A site rich in methionine, leucine and aromatic side chains poses a problem of fit: its nonpolar surface offers few directional bonds, and the acidic residues around it need either water or a polar partner. The site here belonged to a STAS/SEC14 domain-containing protein from an Acidobacteriota bacterium, and the binder was a nanobody. All structures and binding outcomes below were computed, and none was measured in an experiment.

Target sequence, possibly one domain of the protein: MPCDVMVNKGCLLVVKIAGKLAKSELEVSQKVAADVIQREGRARVLILAQTFDGWEEGGNWGELSFMMKYDSQIERIAIVGKEKWEDELLAFTGQGMRTGQVKYFPSARVSPARTWVLE

Starting nanobody: QVQLVESGGGLVQAGGSLRLSCTASGRTSSILMVAWFRQAPGKERDRVSAIYIKDGYTWYHDSVKGRFTISRDNAKNTVYLQMNSLKPEDTAVYYCAAFVEIPGGRVPFYNYWGQGTQVTVSS

Modelled complex:
């Protein structure tokens, strides 16, 4: 299942991840995020992960140039998904290690997640 | 797996200096970024500084810019935090943490934390 990215209302990016996430799909979303940050100066990210099923093997996951360059401009990340993936998706997004806030919401809580990420 | 051990904490008078060390062992070639955090009693843990291992890019919280310097010695698997012009508000437990690539794991990245070292700055 592909990773889809939508730009809503200026600095908000909505990223849907379904099935197994590939590094190339992440890189597409990061390019969109970089474009938004260059125009708006900041970004807020809502990740819809209700049907997420893990990461594809392979890929250069250790390539961090996007995070290195843009970490301080990504103010909030909200993740909506199943409880089984909470710890892994928080680790993947760098919760506690990045400058911005990362928060996880249950699958049914999209509206609260959108509200929080835009505050 | 990665293990991190902090050292160099202690008691110092305001205006003084300390150098913290964070030594890594285990799968150290998979470390992508090392960061220093601090936590004072009753406060949230704050990121103080970070260094990206591959290209040496460094980041500093505004409250420490110009006073603290993060550096690395890759041969010793050690990251340093040189803390100068210390203030009583720098008093905290300082933790190092590593963002690590996990090839073949359930998740591509994992965070590893040291046990912390106390820094106390007296007025």
């Amino acid at each position: 299942m592909p990773c889809d990215v939508m730009v809503n209302k200026g600095c908000l990016l909505v990223v849907k991840i379904a099935g197994k996430l590939a590094k190339s799909e992440l890189e597409v979303s990061q390019k969109v995020a970089a474009d938004v940050i260059q125009r708006e100066g900041r970004a807020r990210v809502l990740i819809l992960a209700q049907t997420f099923d893990g990461w594809e093997e392979g890929g250069n996951w250790g390539e961090l140039s996007f995070m290195m360059k843009y970490d301080s401009q990504i103010e909030r990340i909200a993740i909506v998904g199943k409880e089984k993936w909470e710890d892994e998706l928080l680790a993947f997004t760098g919760q506690g290690m990045r400058t911005g806030q990362v928060k996880y919401f249950p699958s049914a809580r999209v509206s609260p997640a959108r509200t929080w990420v835009l505050e | 797996q990665v293990q991190l051990v902090e050292s160099g904490g202690g008691l110092v008078q305001a205006g003084g200096s300390l150098r913290l060390s964070c030594t890594a062992s285990g799968r150290t070639s998979s470390i992508l970024m090392v960061a220093w955090f601090r936590q004072a009693p009753g406060k949230e843990r704050d990121r103080v500084s970070a260094i990206y291992i591959k290209d040496g890019y460094t980041w500093y919280h505004d409250s420490v810019k110009g006073r603290f310097t993060i550096s690395r010695d890759n041969a010793k698997n050690t990251v340093y935090l040189q803390m100068n012009s210390l203030k009583p508000e720098d008093t905290a437990v300082y933790y190092c943490a590593a963002f690590v690539e996990i090839p073949g794991g359930r998740v591509p990245f994992y965070n590893y934390w040291g046990q912390g070292t106390q820094v106390t700055v007296s007025s």

Numbering runs sequentially along each chain and follows no antibody scheme. Initially, the nanobody's CDR2 lay against the target's helical Leu64 and Met68, its CDR3 reached Trp55, Trp61, Glu88 and Phe92, and its framework met Met97. Every swap was made in the nanobody, on the best design so far.

## Trial 1: positions 52 and 57

The pair p.Tyr52Arg + p.Tyr57Ser was strongly disfavored by the calculation. Both CDR2 tyrosines had rested on the target's Met68, with Tyr52 also touching Leu64, and the variant could not be placed reliably. Trading two rings for a charge and a small hydroxyl plausibly uncovered this nonpolar patch, though neither swap was tested alone.

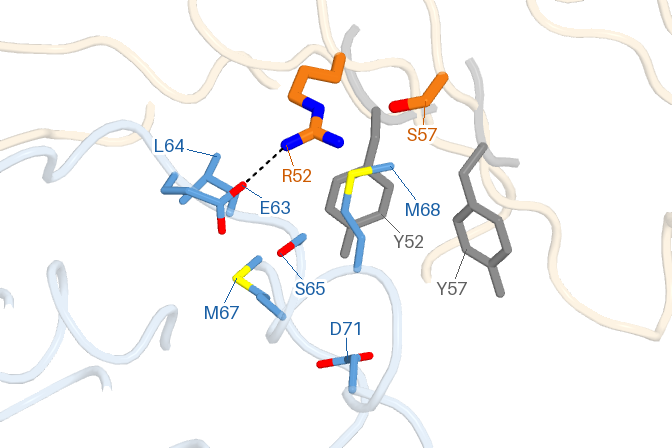
The swaps p.Tyr52Arg + p.Tyr57Ser near target Leu64 and Met68, with old side chains gray, new ones orange and target residues blue. Only one of the repeated predictions is pictured each time, with dashes for its possible hydrogen bonds; the discussion ignores those that don't recur across predictions.

## Trial 2: position 59

With p.Trp59Leu, the design came out far behind in the prediction. Trp59 of CDR2 had packed against the target's Thr99, whereas the leucine variant had no dependable binding geometry. That modest contact hardly explained so large a loss; the indole may also have supported neighboring nanobody side chains.

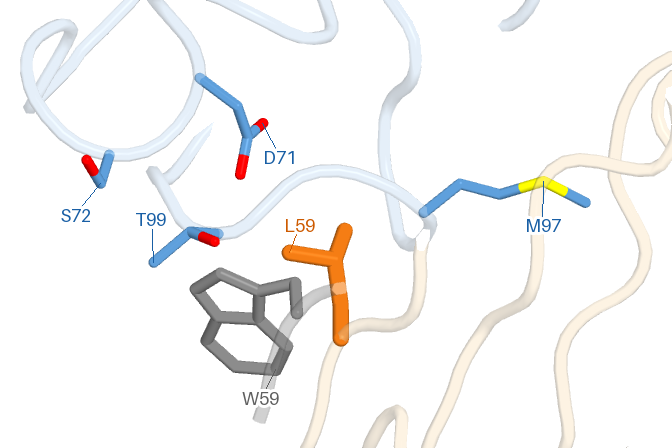
The swap p.Trp59Leu near target Met97 and Thr99.

## Trial 3: positions 98 and 108

In CDR3, p.Ala98Arg + p.Pro108Tyr was predicted to be highly deleterious. Ala98 had only grazed the target's Met97, while Pro108 had nestled among its Trp55, Trp61 and Phe92. The resulting complex was too uncertain to read, but either enlargement could have crowded the interface.

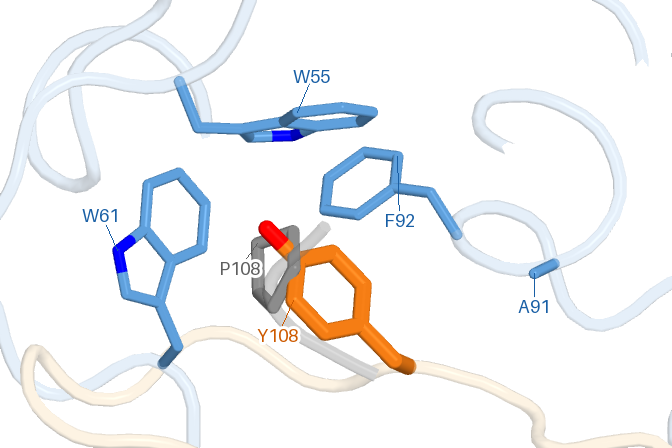
The swap p.Pro108Tyr, overlaid on the earlier design's pose, among target Trp55, Trp61 and Phe92.

## Trial 4: position 109

The single swap p.Phe109Asp was markedly inferior by the score. Phe109 of CDR3 had contacted the target's Trp61, Leu64 and Phe92, and with aspartate the model found no convincing arrangement. Losing the ring probably removed valuable packing, and a carboxylate would be costly to strip of water among such neighbors.

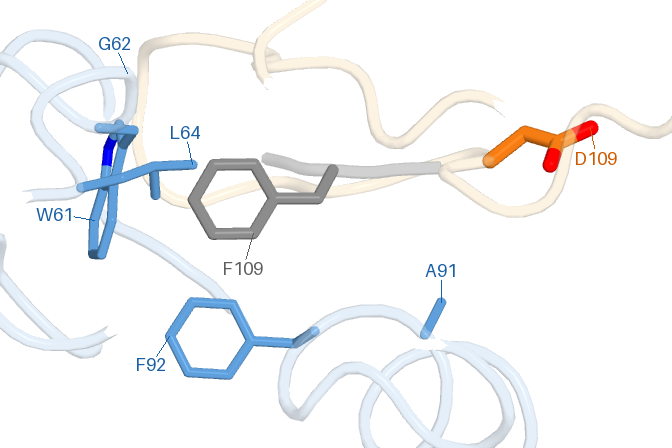
The swap p.Phe109Asp, overlaid on the earlier design's pose, near target Trp61, Leu64 and Phe92.

## Trial 5: positions 108 and 109

The calculation heavily disfavored p.Pro108Ile + p.Phe109Leu. The original pair had covered the target's aromatic cluster and Leu64, and the new pair yielded no trustworthy complex. Both replacements were hydrophobic, so nonpolar character alone seemed insufficient. Proline's backbone constraint, phenylalanine's flat face or both may have mattered.

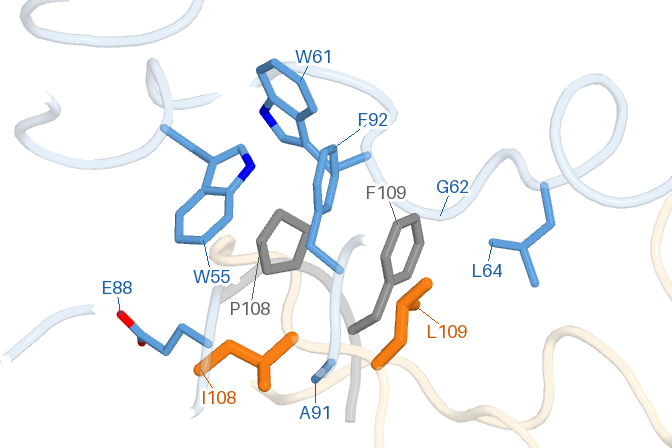
The swaps p.Pro108Ile + p.Phe109Leu near target Trp55, Trp61, Leu64 and Phe92.

## Trial 6: position 108

On its own, p.Pro108Arg fell far behind in the prediction. Proline's contacts with the target's Trp55, Trp61 and Phe92 gave way to an uncertain placement. Arginine can stack on aromatic rings, but this result, like those involving tyrosine and isoleucine, suggested that the spot suited a compact ring that also stiffened the loop.

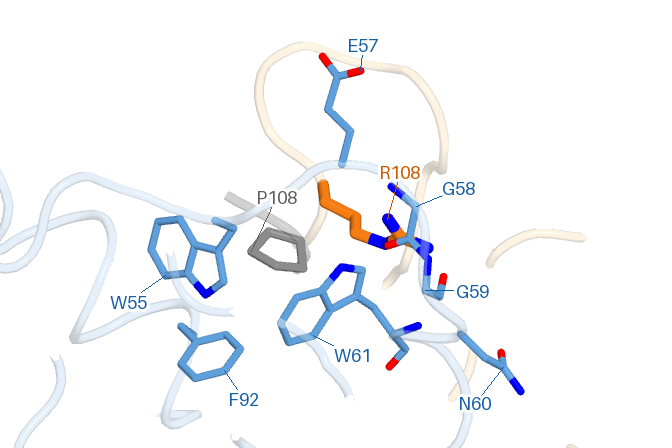
The swap p.Pro108Arg, overlaid on the earlier design's pose, near target Trp55, Trp61 and Phe92.

## Trial 7: positions 32 and 97

By the score, p.Leu32Val + p.Ala97Phe was much inferior. Leu32 of CDR1 had lain against the target's Gly62 and Leu64, and Ala97 of CDR3 against its Met97. No reliable complex emerged. Valine may have fitted its patch poorly, or phenylalanine may have overfilled the space beside the methionine.

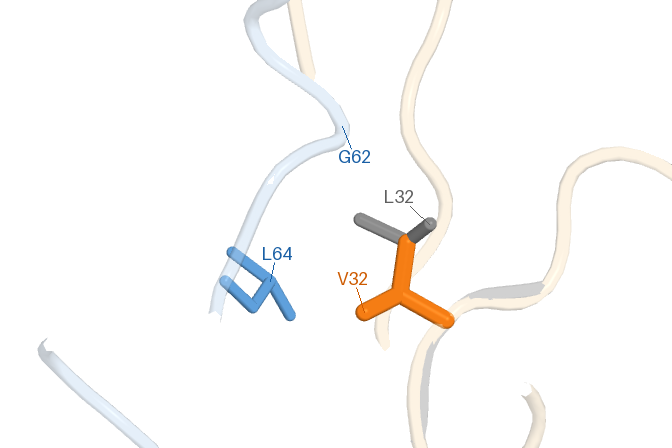
The swap p.Leu32Val, overlaid on the earlier design's pose, beside target Gly62 and Leu64.

## Trial 8: positions 55 and 106

A large deleterious effect was predicted for p.Asp55Asn + p.Arg106Tyr, and the variant's position on the target remained unresolved. Asp55 of CDR2 had simply touched the target's Met68. Arg106 of CDR3 had formed a salt bridge with target Glu88, hydrogen-bonded to the Lys84 backbone and packed on Trp85. Tyrosine cannot supply that positive charge, making it the likelier cause.

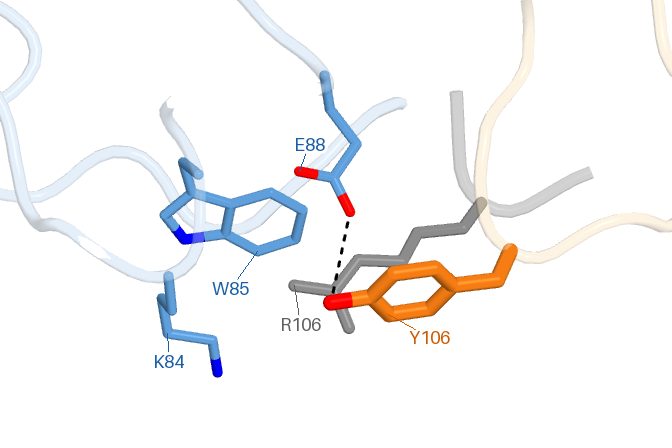
The swap p.Arg106Tyr near target Lys84, Trp85 and Glu88.

## Trial 9: positions 52 and 99

The combination p.Tyr52Leu + p.Phe99Ile came out far ahead in the prediction, and both swaps were carried forward. In CDR3, Phe99 had packed on the target's Leu64 alone, whereas Ile99 also reached Met67 and Met97. Leu52 kept the contact with target Met68 but no longer packed on Leu64.

Elsewhere, nanobody Met33, Ala50 and Tyr110 gained contacts with target Met67, Met68 and Ala91, respectively, while Phe109 left target Trp61. A branched side chain at 99 may have let the surfaces settle together, although the two swaps were not separated.

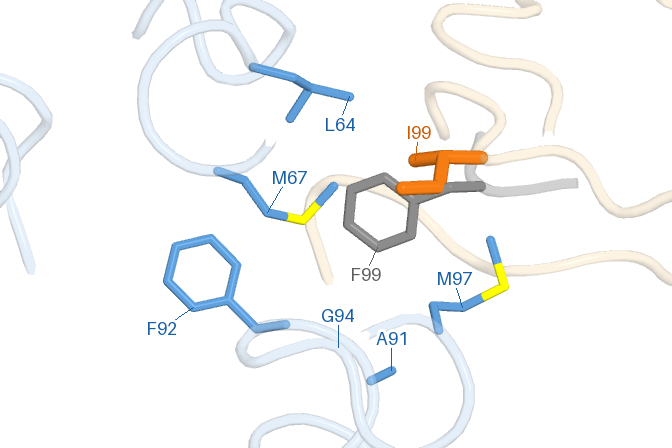
The swap p.Phe99Ile among target Leu64, Met67 and Met97.

## Trial 10: positions 52 and 107

Against the new best design so far, p.Leu52Val + p.Val107His was strongly disfavored by the calculation. Val52 still met the target's Met68, and His107 in CDR3 retained valine's contacts with target Trp55 and Glu88. However, nanobody Arg106 lost its hold on the target's Lys84 backbone and Trp85, and Met33 lost target Met67, though Phe109 regained target Trp61. The larger residue at 107 may have displaced its arginine neighbor.

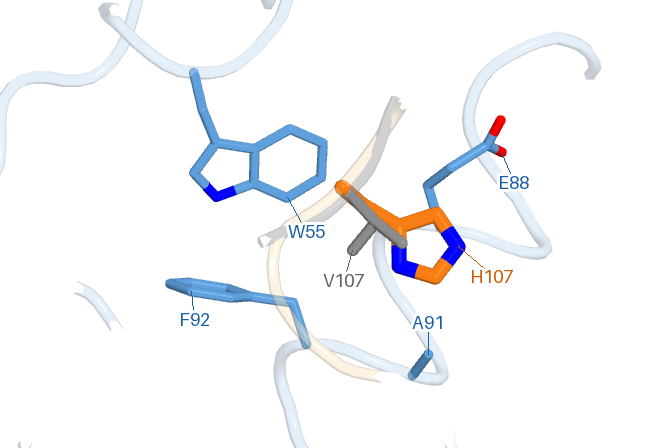
The swap p.Val107His near target Trp55 and Glu88.

## Trial 11: positions 50 and 57

The CDR2 pair p.Ala50Trp + p.Tyr57Ser was superior by the score and joined the best design so far. Ala50 had touched only the target's Met68, but Trp50 spread across Met67, Met68 and Asp71. Ser57 barely brushed the methionine that tyrosine had covered, so the indole plausibly took over that job.

Nanobody Arg47 gained a hydrogen bond to target Thr99 as Trp59 lost contact with it, and Met33 shifted from the target's methionines to Leu64. Serine's acceptance here pointed toward Arg52 as the trouble in trial 1, though the surroundings had changed.

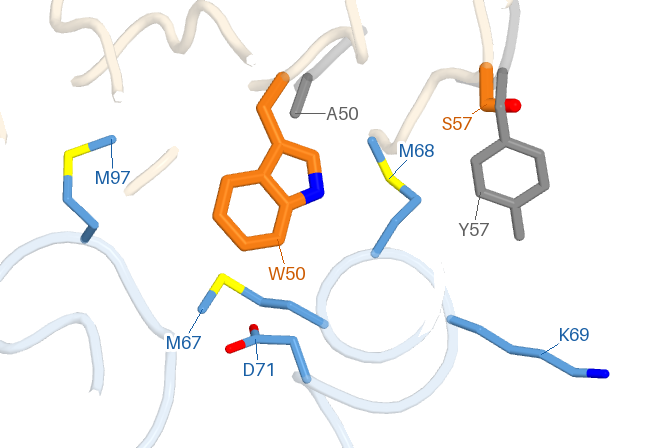
The swaps p.Ala50Trp + p.Tyr57Ser near target Met67, Met68 and Asp71.

## Trial 12: positions 51 and 107

The prediction put p.Ile51Pro + p.Val107Ile far behind. Position 51 in CDR2 stayed marginal to the target's Met68, and Ile107 still packed on target Trp55 and Glu88. Nanobody Met33, Trp50 and Ile53 made new contacts with Met68, but Met33 lost target Leu64, and Arg106 again lost the target's Lys84 backbone and Trp85. This repeat suggested that enlarging residue 107 disturbed the arginine, though proline could also have strained CDR2.

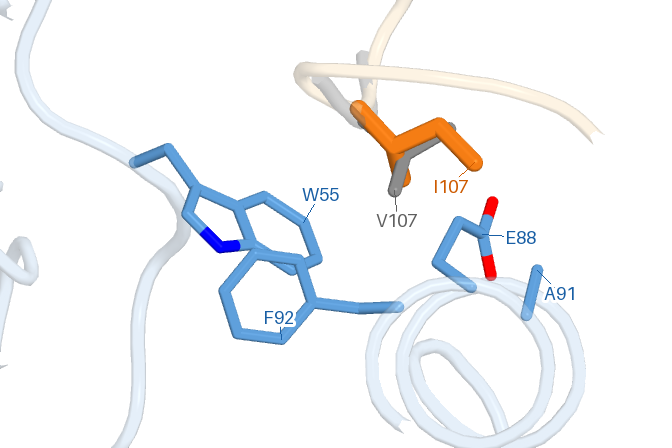
The swap p.Val107Ile near target Trp55 and Glu88.

## Trial 13: position 52

The reversion p.Leu52Tyr was predicted to be beneficial and was kept. Leucine had by now only skimmed the target's Leu64, Ser65 and Met68. Tyrosine packed against them and hydrogen-bonded to target Glu63 and the Leu64 backbone, while nanobody Lys54 gained a salt bridge with Glu63. A ring bearing a hydroxyl apparently suited this border between nonpolar and acidic surface. The result also suggested that Ile99 had driven the gain in trial 9, although positions 50 and 57 had since changed.

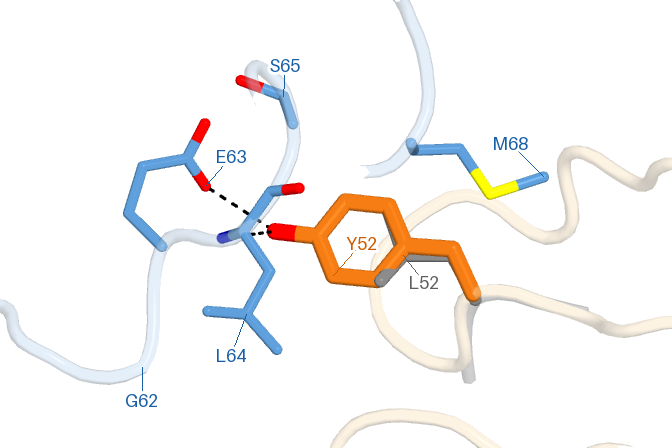
The swap p.Leu52Tyr near target Glu63, Leu64, Ser65 and Met68.

## Trial 14: position 32

In CDR1, p.Leu32Tyr proved far inferior by the score. Leucine had fitted against the target's Gly62 and Leu64, and tyrosine left no credible pose. Glycine lets a partner approach the backbone closely, so a bulky ring may have had no room. Together with the valine variant, this hinted at a preference for leucine's shape.

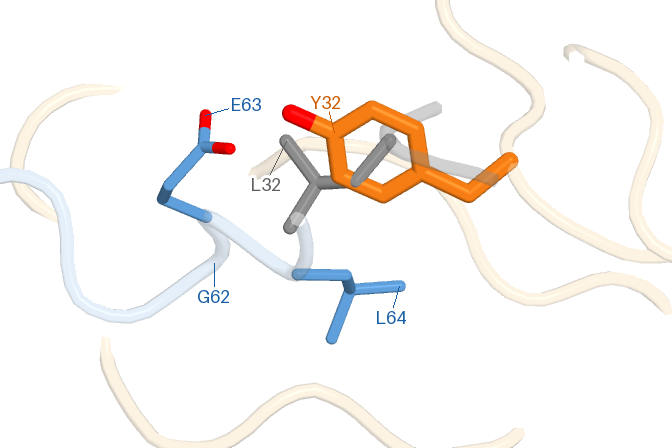
The swap p.Leu32Tyr near target Gly62, Glu63 and Leu64.

## Trial 15: positions 57 and 106

The swaps p.Ser57Trp + p.Arg106Tyr were predicted to be severely deleterious, with no well-defined complex. Ser57 had scarcely reached the target's Met68, whereas Arg106 had engaged its Lys84, Trp85 and Glu88. Tyr106 had now appeared in two heavy losses, implicating the missing salt bridge, but crowding by Trp57 could not be excluded.

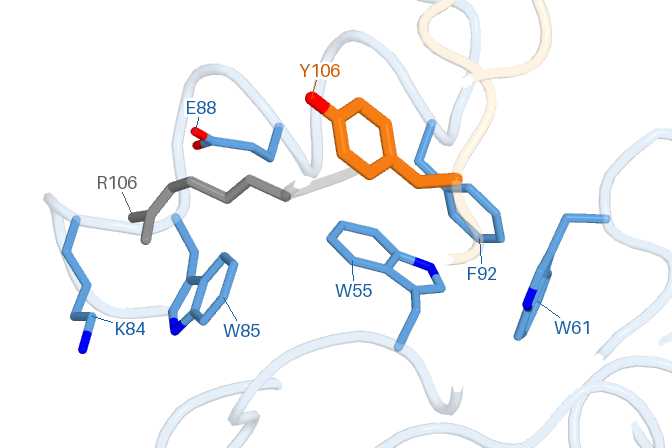
The swap p.Arg106Tyr, overlaid on the earlier design's pose, near target Lys84, Trp85 and Glu88.

## Trial 16: positions 52 and 57

The calculation disfavored p.Tyr52Trp + p.Ser57Thr by a wide margin. Trp52 packed on the target's Gly62 and Leu64 but lacked tyrosine's hydrogen bonds and its contacts with Ser65 and Met68. Thr57 made no stable contact. Nanobody Trp50 also lost target Met67 and Asp71, and the salt bridge from Lys54 to target Glu63 disappeared. The larger ring may have pushed CDR2 out of position, though threonine's share was unknown.

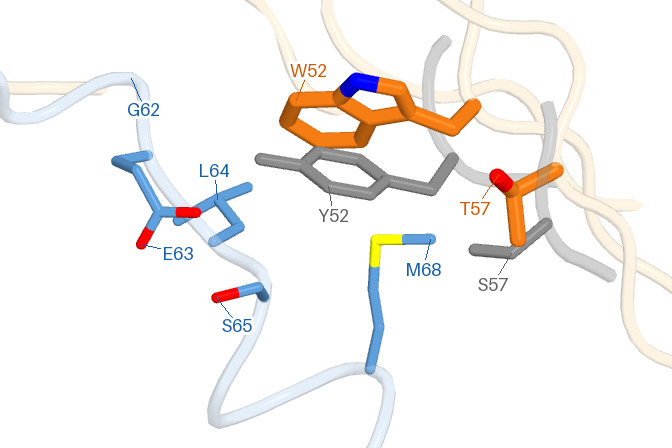
The swaps p.Tyr52Trp + p.Ser57Thr near target Gly62, Glu63, Leu64 and Met68.

## What this target wants

The best design overall came from trial 13 and differed from the start by p.Ala50Trp + p.Tyr57Ser + p.Phe99Ile. It came out far ahead of the starting nanobody in the prediction, with a confidently modelled interface.

Final nanobody: QVQLVESGGGLVQAGGSLRLSCTASGRTSSILMVAWFRQAPGKERDRVSWIYIKDGSTWYHDSVKGRFTISRDNAKNTVYLQMNSLKPEDTAVYYCAAIVEIPGGRVPFYNYWGQGTQVTVSS

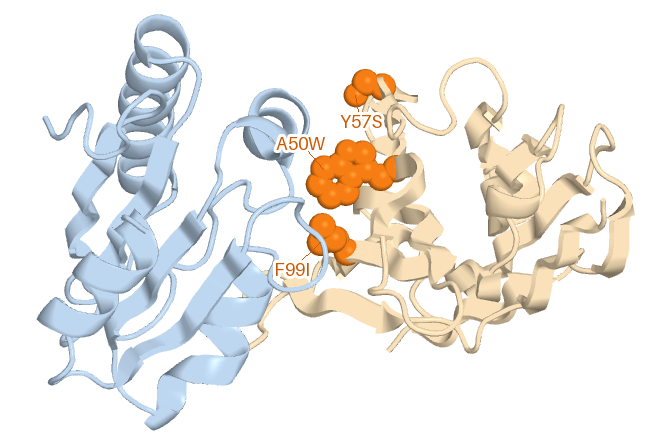
The whole final complex, with the target pale blue, the nanobody pale orange and side chains that differ from the start as orange spheres.

The predictions favored closely fitted nonpolar packing with polar bonds at its edges. Along the target's Leu64, Met67 and Met68, they favored leucine at nanobody position 32, a broad tryptophan at 50 accompanied by a small serine at 57, and tyrosine at 52, which also bonded to target Glu63. A branched isoleucine at 99 spanned target Leu64 and Met97. Against the target's aromatic cluster, they favored a small valine at 107, proline at 108 and phenylalanine at 109.

Around this core, the favored design paired nanobody Arg106 with target Glu88, Lys54 with Glu63, and Arg47 with Asp71, although the last two pairings were never tested by a swap. The predictions argued against charge at 108 or 109, shrinking Trp59 and enlarging Leu32. On the weaker evidence of paired swaps, they also argued against added bulk at 52, 97 or 107 and against giving up Arg106.